# Reading the interface of a minibinder against a YraN family protein

The target is a YraN family protein from Acinetobacter.

Target sequence: MMWDTKKIGLWGEATALSYLEQNGFKRLQTRYCSRYGEIDLIVEGNGTILFVEVKVRRSLRYGNASESITITKQRKIIKTAYVFLQEYPVYESYDLRFDAICIQIKQQVAKPILQDFSLLNYDLEWIQDAFNLDEV

Starting minibinder sequence: MSFRLFFRAMLDVMDEMEKVLEKAKKGGGKKGDKEKAKKEFRRAYLKMIRIMKRFYKENLKDNKGGDKDAKRLSKIMSFAKKFFPLTASKLQ

This is the structural model for those sequences.
Amino acid sequence: MMWDTKKIGLWGEATALSYLEQNGFKRLQTRYCSRYGEIDLIVEGNGTILFVEVKVRRSLRYGNASESITITKQRKIIKTAYVFLQEYPVYESYDLRFDAICIQIKQQVAKPILQDFSLLNYDLEWIQDAFNLDEV
Amino acid sequence: MSFRLFFRAMLDVMDEMEKVLEKAKKGGGKKGDKEKAKKEFRRAYLKMIRIMKRFYKENLKDNKGGDKDAKRLSKIMSFAKKFFPLTASKLQ
């Protein structure tokens, strides 16, 4: 029984957004697109705009997958964020930060018969200032 | 320089840097092509630094507005600075 990658991605973004809203942030955009790329979530709170990348991990088998956002992806996100600020100048004086939210699905859900993602067990990690990754 | 003009200028410089990388990938047979690409990339980087310095200087001349404006400007510029190291690594 394979998880639908598109549906898991949508669930992950919705789960991350709900988490951010519980922490005092408001949704500005989901899946904001520019000619350079896409930003999963853009949220605002306390004079700060967060540009958020959401990652969902489905397996605990082994973690060869690095959690760092690739250099190519970071470049696209920075450009897309600047397009957003051009389009919505009301936010130009806000503080800006690039964050990641990593959601790890637990293997205990391996016996679900339902496609109800609300029954998933998961761990959520909010990595603030994720673009300070120096690769060390 | 306005915030809108600053963002447009920064996007233009970032596009210039990407064009240099693409030319280096396409032309990549000759020994001198990497060194030429590094020089062009460095010129674009210096242009970016000049734009940021001008933006900072011009938007801080009314420094009577307080330290919060300086912090906000510095944060905006710090994200632009992160772009160069990420792009430069592709020329290695």

All structures and binding outcomes here are computed predictions, not measurements.

## Around target Arg75, Lys79 and Tyr82

What do the binder replacements E18L, R72K and S89R do together?

They are predicted to weaken binding greatly, so the starting design remains the reference, the best design so far. Binder Glu18 originally forms salt bridges with target Arg75 and Lys79, and binder Arg72 hydrogen-bonds to the backbone of target Ser93. The variant cannot be placed reliably. Losing the acid is one plausible cause.

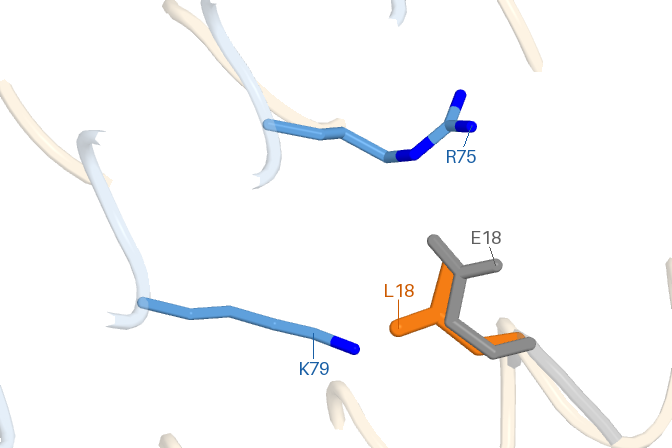
E18L laid onto the earlier design's pose, with the old side chain gray, the new one orange, and target Arg75 and Lys79 blue. Here and below, any dashes link polar atoms that lie close in one sampled model; the text goes by what most predictions agree on, which may be fewer bonds.

How does a variant with R8T, E18D and F41H compare?

Its predicted affinity is higher, and it becomes the reference. Binder Thr8 hydrogen-bonds to target Gln86, which arginine only grazes. The shorter Asp18 keeps both salt bridges, and binder position 41 has no stable target contact in either form. The new hydrogen bond may contribute, but its effect is not isolated.

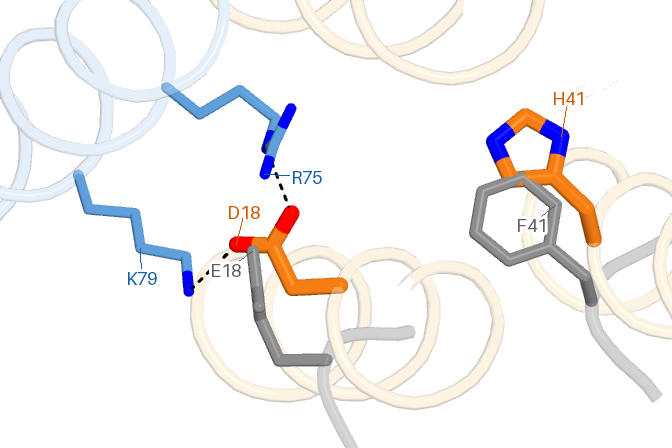
E18D and F41H, with target Arg75 and Lys79.

What follows from L11E and F79D?

The pair is expected to hurt badly and is dropped. In the reference, binder Leu11 rests against target Tyr36, Lys79 and Tyr82, while binder Phe79 nestles among target Phe51, Ala81, Tyr82, Leu96 and Phe98. No dependable complex emerges, probably because burying charges against these largely nonpolar surfaces is costly.

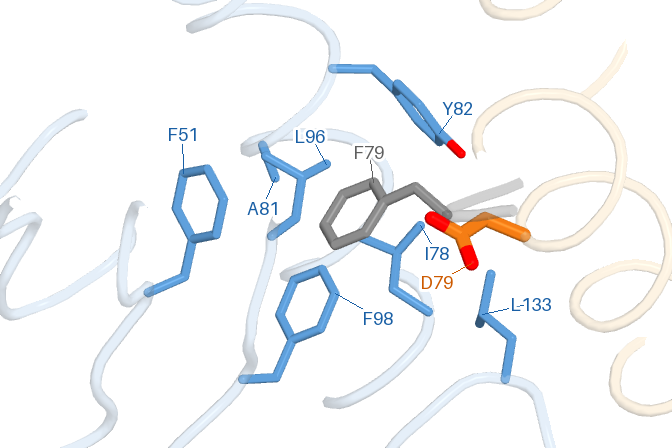
F79D, with target residues including Phe51, Tyr82, Leu96 and Phe98.

What is the effect of D18G with E22A?

Predicted affinity is much lower, and the reference stands. Glycine cannot reproduce binder Asp18's salt bridges to target Arg75 and Lys79, and it tends to loosen helices. Binder Glu22 has no lasting target contact, so position 18 is the likelier cause, although the variant's placement is uncertain.

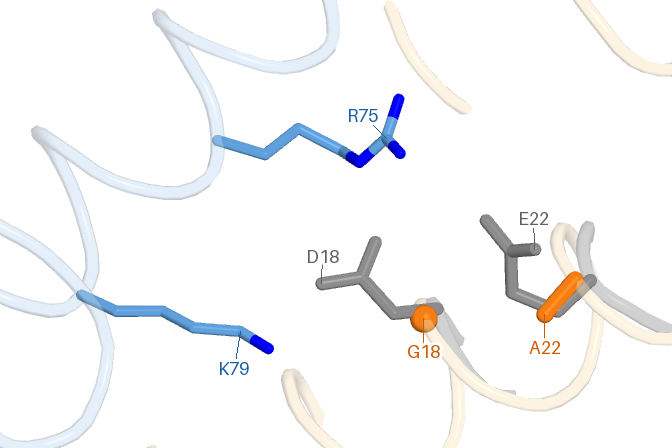
D18G and E22A laid onto the earlier design's pose, with target Arg75 and Lys79.

## Along the binder's third and first helices

How do R72P, K75Y and T87F fare?

They are predicted to weaken binding sharply and are discarded. Binder Arg72 lies against target Ser93 in the reference, while binder Lys75 and Thr87 only brush target Asp95 and Arg75, respectively. The variant has no trustworthy bound arrangement. Proline may disrupt the third helix, or the new rings may crowd the interface.

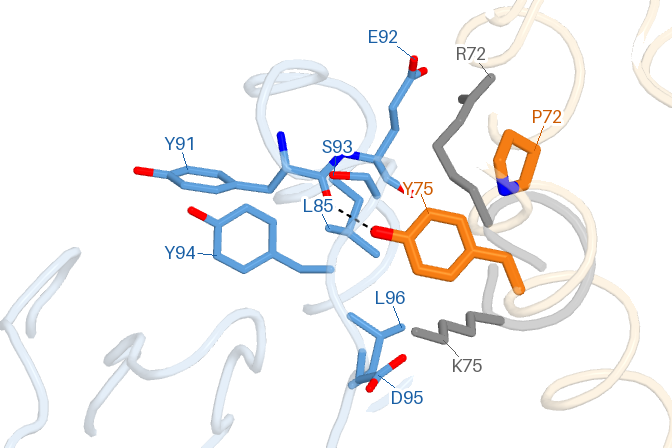
K75Y and R72P, with target residues including Ser93, Asp95 and Leu96.

What happens with M14Q and K82E?

This variant is expected to hurt severely and is set aside. Binder Met14 normally fits against target Ile78, Lys79 and Tyr82, and binder Lys82 forms a salt bridge with target Asp129. The new contacts cannot be read with confidence, but either making a packing residue polar or reversing a paired charge could explain the loss.

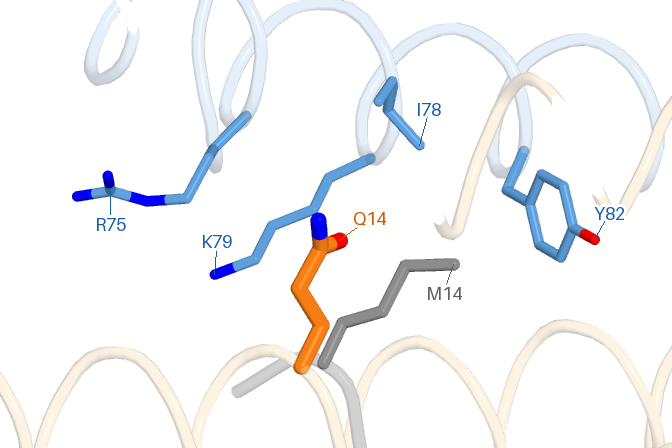
M14Q laid onto the earlier design's pose, with target Arg75, Ile78, Lys79 and Tyr82.

Where do R72H and K90E leave the design?

Predicted affinity is about the same, and the reference is retained. Binder His72 only skims target Ser93 and Asp95, whereas binder Glu90 keeps lysine's contact with target Ile71 and adds a salt bridge to target Arg75. A loss and a gain may be cancelling.

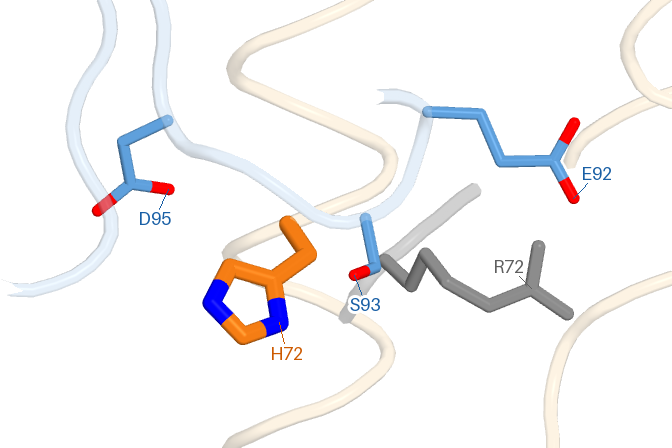
R72H, with target Glu92, Ser93 and Asp95.

What comes of pairing F79L with L86I?

The pair is predicted to weaken binding and is not kept. Of the broad target patch that binder Phe79 covers, leucine retains only Phe98. Binder Ile86 loses leucine's contacts with target Ile71 and Gln74. New hydrogen bonds from binder Arg72 and Lys82 apparently cannot make up for the lost packing.

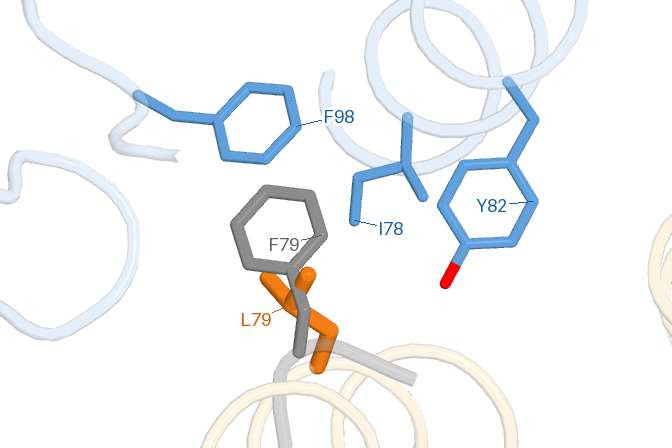
F79L with the old binder laid onto the new pose, beside target Ile78, Tyr82 and Phe98.

How does the binder respond to F6K, L11F and L21Q?

Its predicted affinity is far lower, so none is adopted. Binder Phe6 and Leu21 have only glancing target contacts in the reference, but binder Leu11 sits against target Tyr36, Lys79 and Tyr82. A ring may not fit there, or the polar replacements may unsettle the binder's fold. Without a reliable complex, the cause stays open.

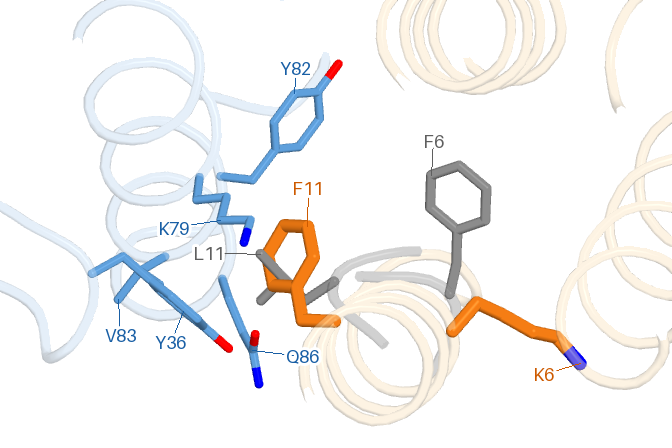
L11F and F6K, with target residues including Tyr36, Lys79 and Tyr82.

What do L86V and S89F change?

They are expected to hurt, though with some doubt, and the reference holds. Binder Val86 loses leucine's contacts with target Ile71 and Gln74, and binder Phe89 finds no steady partner. Valine and isoleucine both branch next to the backbone, which may suit position 86 less well than leucine's shape.

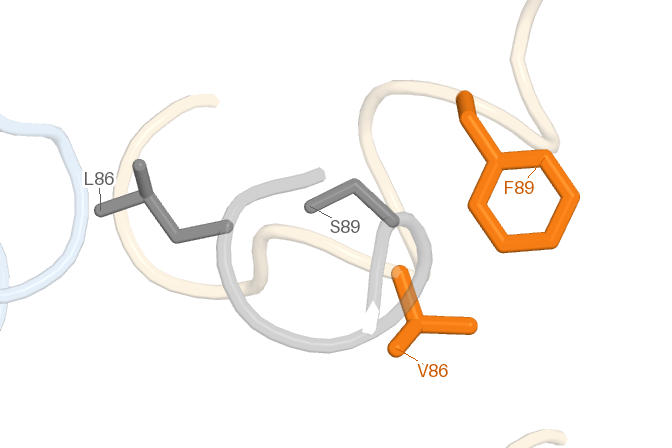
L86V and S89F with the old binder laid onto the new pose, and no target residue near enough to draw.

## Between the target's helix and strand

What does I76L do alone?

It is predicted to strengthen binding and joins the reference. Binder Ile76 hydrogen-bonds through its backbone to target Tyr82, whereas Leu76 only lightly touches target Tyr82 and Leu96, so local contacts do not explain the gain. Elsewhere, binder Phe7 reaches target Glu92, binder Lys75 hydrogen-bonds to the backbone of target Leu96, and binder Lys82 meets target Ile71, although binder Asp18 loses its bridge to target Arg75. Leucine favors helices more than isoleucine does and may let the binder settle differently.

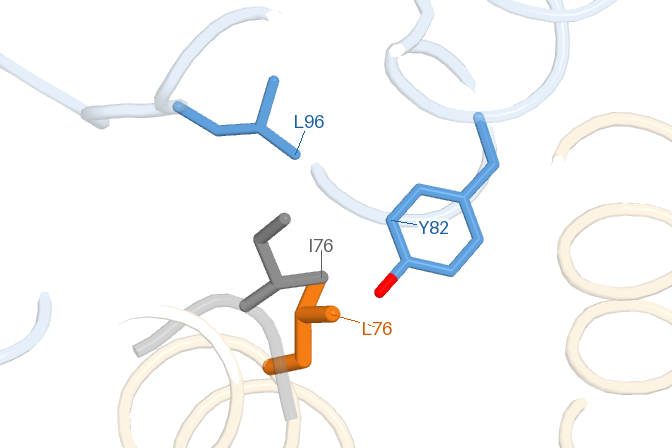
I76L with the old binder laid onto the new pose, beside target Tyr82 and Leu96.

What is the result of combining R72L, F79I and F83W?

Predicted affinity is much lower, and the variant is dropped. Binder Ile79 keeps target Ile78 and Phe98 but loses Leu96. Binder Trp83 has the same partners as phenylalanine, and binder Leu72 trades a faint contact with target Ser93 for packing against Glu92. Thinner coverage of the strand may matter, along with contacts lost by binder Phe3, Phe7 and Lys82.

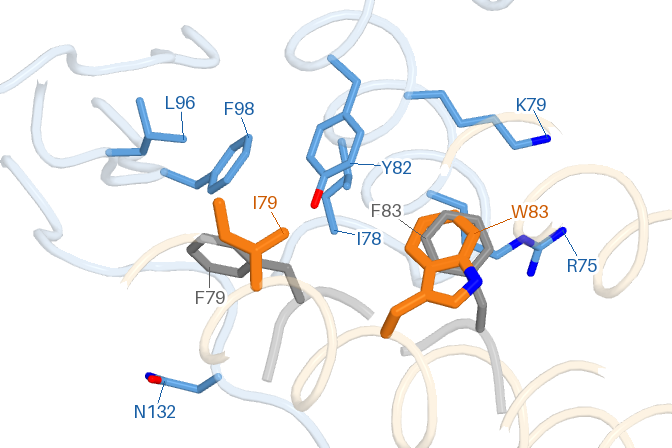
F79I and F83W, with target residues including Arg75, Ile78, Lys79, Leu96 and Phe98.

How do R4Y, T8K and F83Y compare with the reference?

Together they are expected to hurt, so they are left behind. Binder Tyr4 settles against target Gln86, but binder Lys8 loses threonine's hydrogen bond to it. Binder Tyr83 gains a hydrogen bond to target Lys79, while both it and binder Phe79 lose target Ile78. The new bond may be a poor exchange for that nonpolar contact.

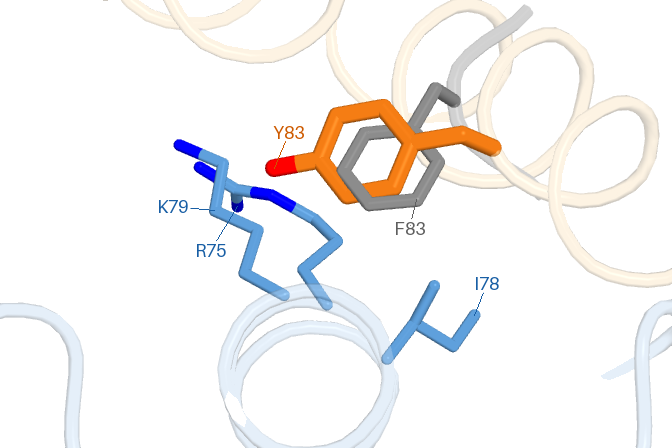
F83Y, with target Arg75, Ile78 and Lys79.

What happens when K19E accompanies K82L?

Binding is predicted to weaken, and neither is retained. Binder position 19 has no steady target contact either way. Binder Leu82 keeps target Ile78 and Phe131 and adds Leu133, but gives up target Ile71 and the hydrogen bonds to target Gln74, Arg75 and Phe131. Lysine may suit this spot because it offers both a long nonpolar stem and a polar tip.

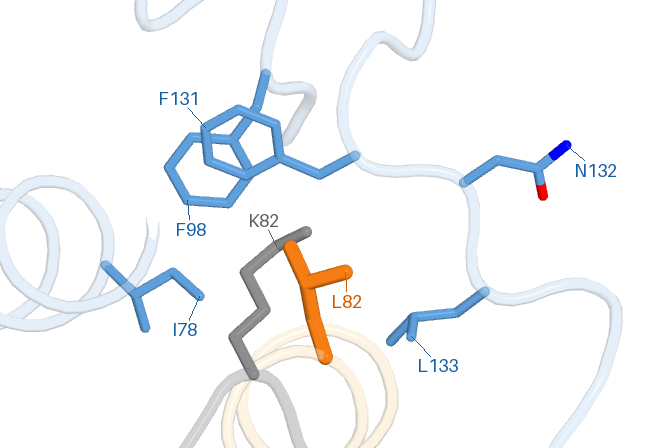
K82L with the old binder laid onto the new pose, beside target residues including Ile78, Phe131 and Leu133.

How does a variant carrying D15A, L76F and F83M fare?

Its predicted affinity is far lower, leaving the reference unchanged, and its position on the target is unresolved. Alanine cannot supply binder Asp15's hydrogen bond to target Tyr36 or its salt bridge to target Lys79. Extra bulk at binder position 76, or removing the binder's Phe83 ring from target Arg75, Ile78 and Lys79, could also contribute.

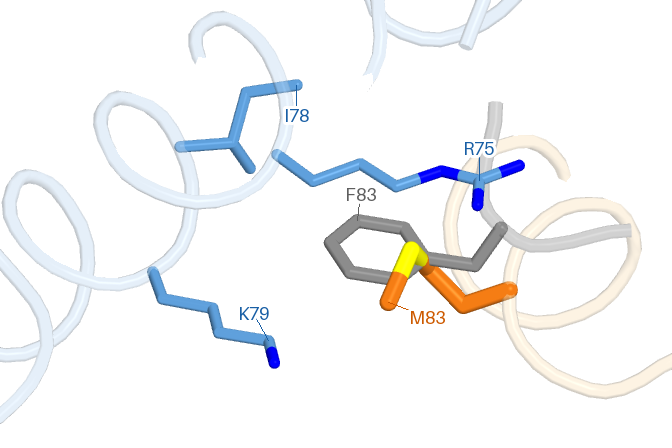
F83M, with target Arg75, Ile78 and Lys79.

What does F79L do by itself?

It is predicted to weaken binding and is not adopted. Binder Leu79 still touches target Ile78 and Phe98 but no longer reaches Leu96. This isolated replacement suggests that the broad phenylalanine ring spans the patch better than a smaller aliphatic side chain.

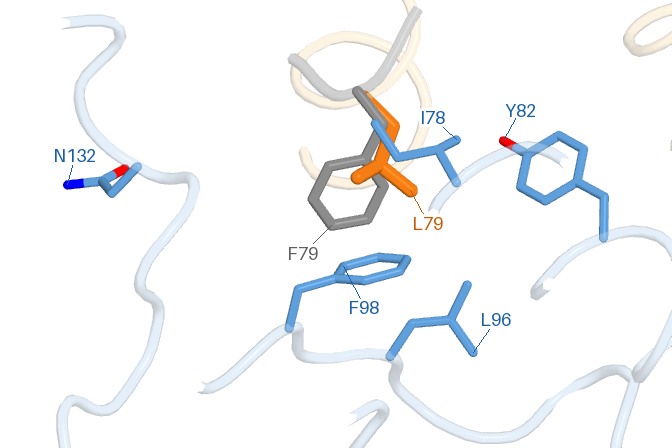
F79L, with target residues including Ile78, Leu96 and Phe98.

## Around the target's Glu92 to Tyr94 loop

What is the effect of R72H alone?

It is expected to hurt, so arginine stays. Binder Arg72 only grazes target Ser93 in this reference, while histidine packs against it and hydrogen-bonds to the backbone of target Tyr94. Binder Leu76 also gains packing with target Tyr82. These added contacts do not explain the result.

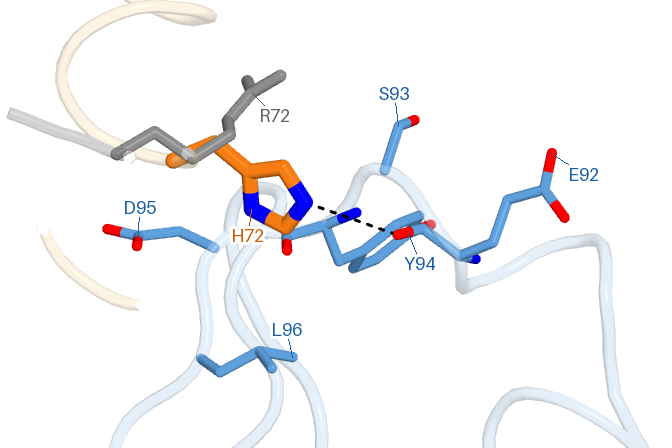
R72H, with target residues including Glu92, Ser93, Tyr94 and Asp95.

What follows from L21D with R72I?

Predicted affinity is much lower, and both are discarded. Binder Asp21 and Asp18 each gain a salt bridge to target Arg75, while binder Ile72 loses arginine's light touch on target Ser93. The contacts hardly account for so large a drop; replacing leucine with aspartate may destabilize the binder itself.

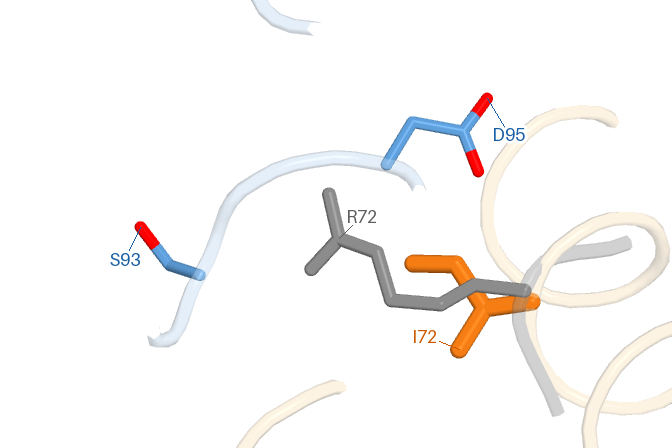
R72I, with target Ser93 and Asp95.

How do F7L and P85A affect the design?

They are expected to help, and both enter the reference. Binder Leu7 keeps target Tyr82, Leu85 and Gln86 but releases Glu92, and binder Ala85 loses proline's slight contact with target Arg75. Among other shifts, binder Asp18 regains its bridge to target Arg75, binder Arg72 meets target Tyr94, and binder Leu76's backbone hydrogen-bonds to target Tyr82, while binder Phe79 loses target Ile78. Removing proline may steady the third helix, but neither replacement is tested alone.

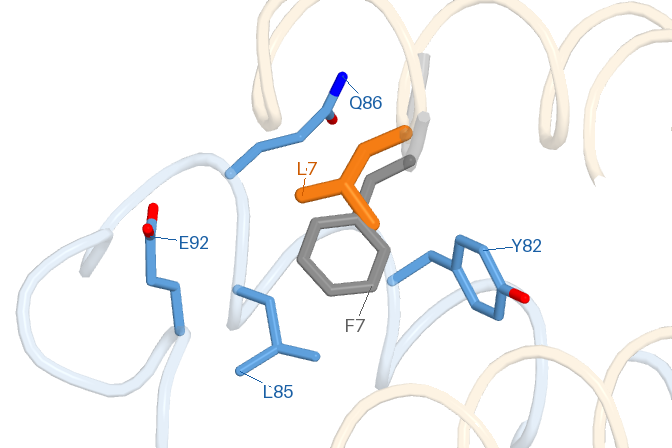
F7L, with target Tyr82, Leu85, Gln86 and Glu92.

## The whole interface

That variant is the best overall, with far higher predicted affinity than the start and a confidently modelled interface. It carries F7L, R8T, E18D, F41H, I76L and P85A.

Final sequence: MSFRLFLTAMLDVMDEMDKVLEKAKKGGGKKGDKEKAKKEHRRAYLKMIRIMKRFYKENLKDNKGGDKDAKRLSKLMSFAKKFFALTASKLQ

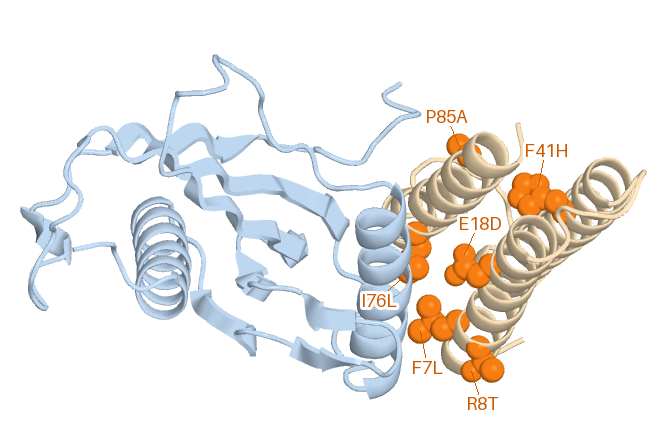
The final complex, with the target pale blue, the binder pale orange, and side chains that differ from the start as orange spheres.

The predictions favor a nonpolar center. Binder Leu7, Met10, Leu11, Met14 and Leu76 surround target Tyr82. Binder Phe79 covers the target strand from Leu96 to Phe98, binder Phe83 lies across target Arg75, Ile78 and Lys79, and binder Leu86 reaches target Ile71 and Gln74. Single replacements support leucine over isoleucine at binder position 76, phenylalanine over leucine at 79, and arginine over histidine at 72.

Around that center, the favored designs have acids at binder positions 15 and 18 facing the target's basic patch, threonine at 8 to hydrogen-bond with target Gln86, and lysine at 82 beside target Phe131. These preferences are less certain because they come from combined replacements.

The predictions argue against putting polar or charged side chains at binder positions 11, 14 or 79, removing the acids at 15 or 18, using valine or isoleucine at 86, or placing proline in the third helix. They favor preserving the central packing, since an extra hydrogen bond or salt bridge does not by itself ensure higher predicted affinity.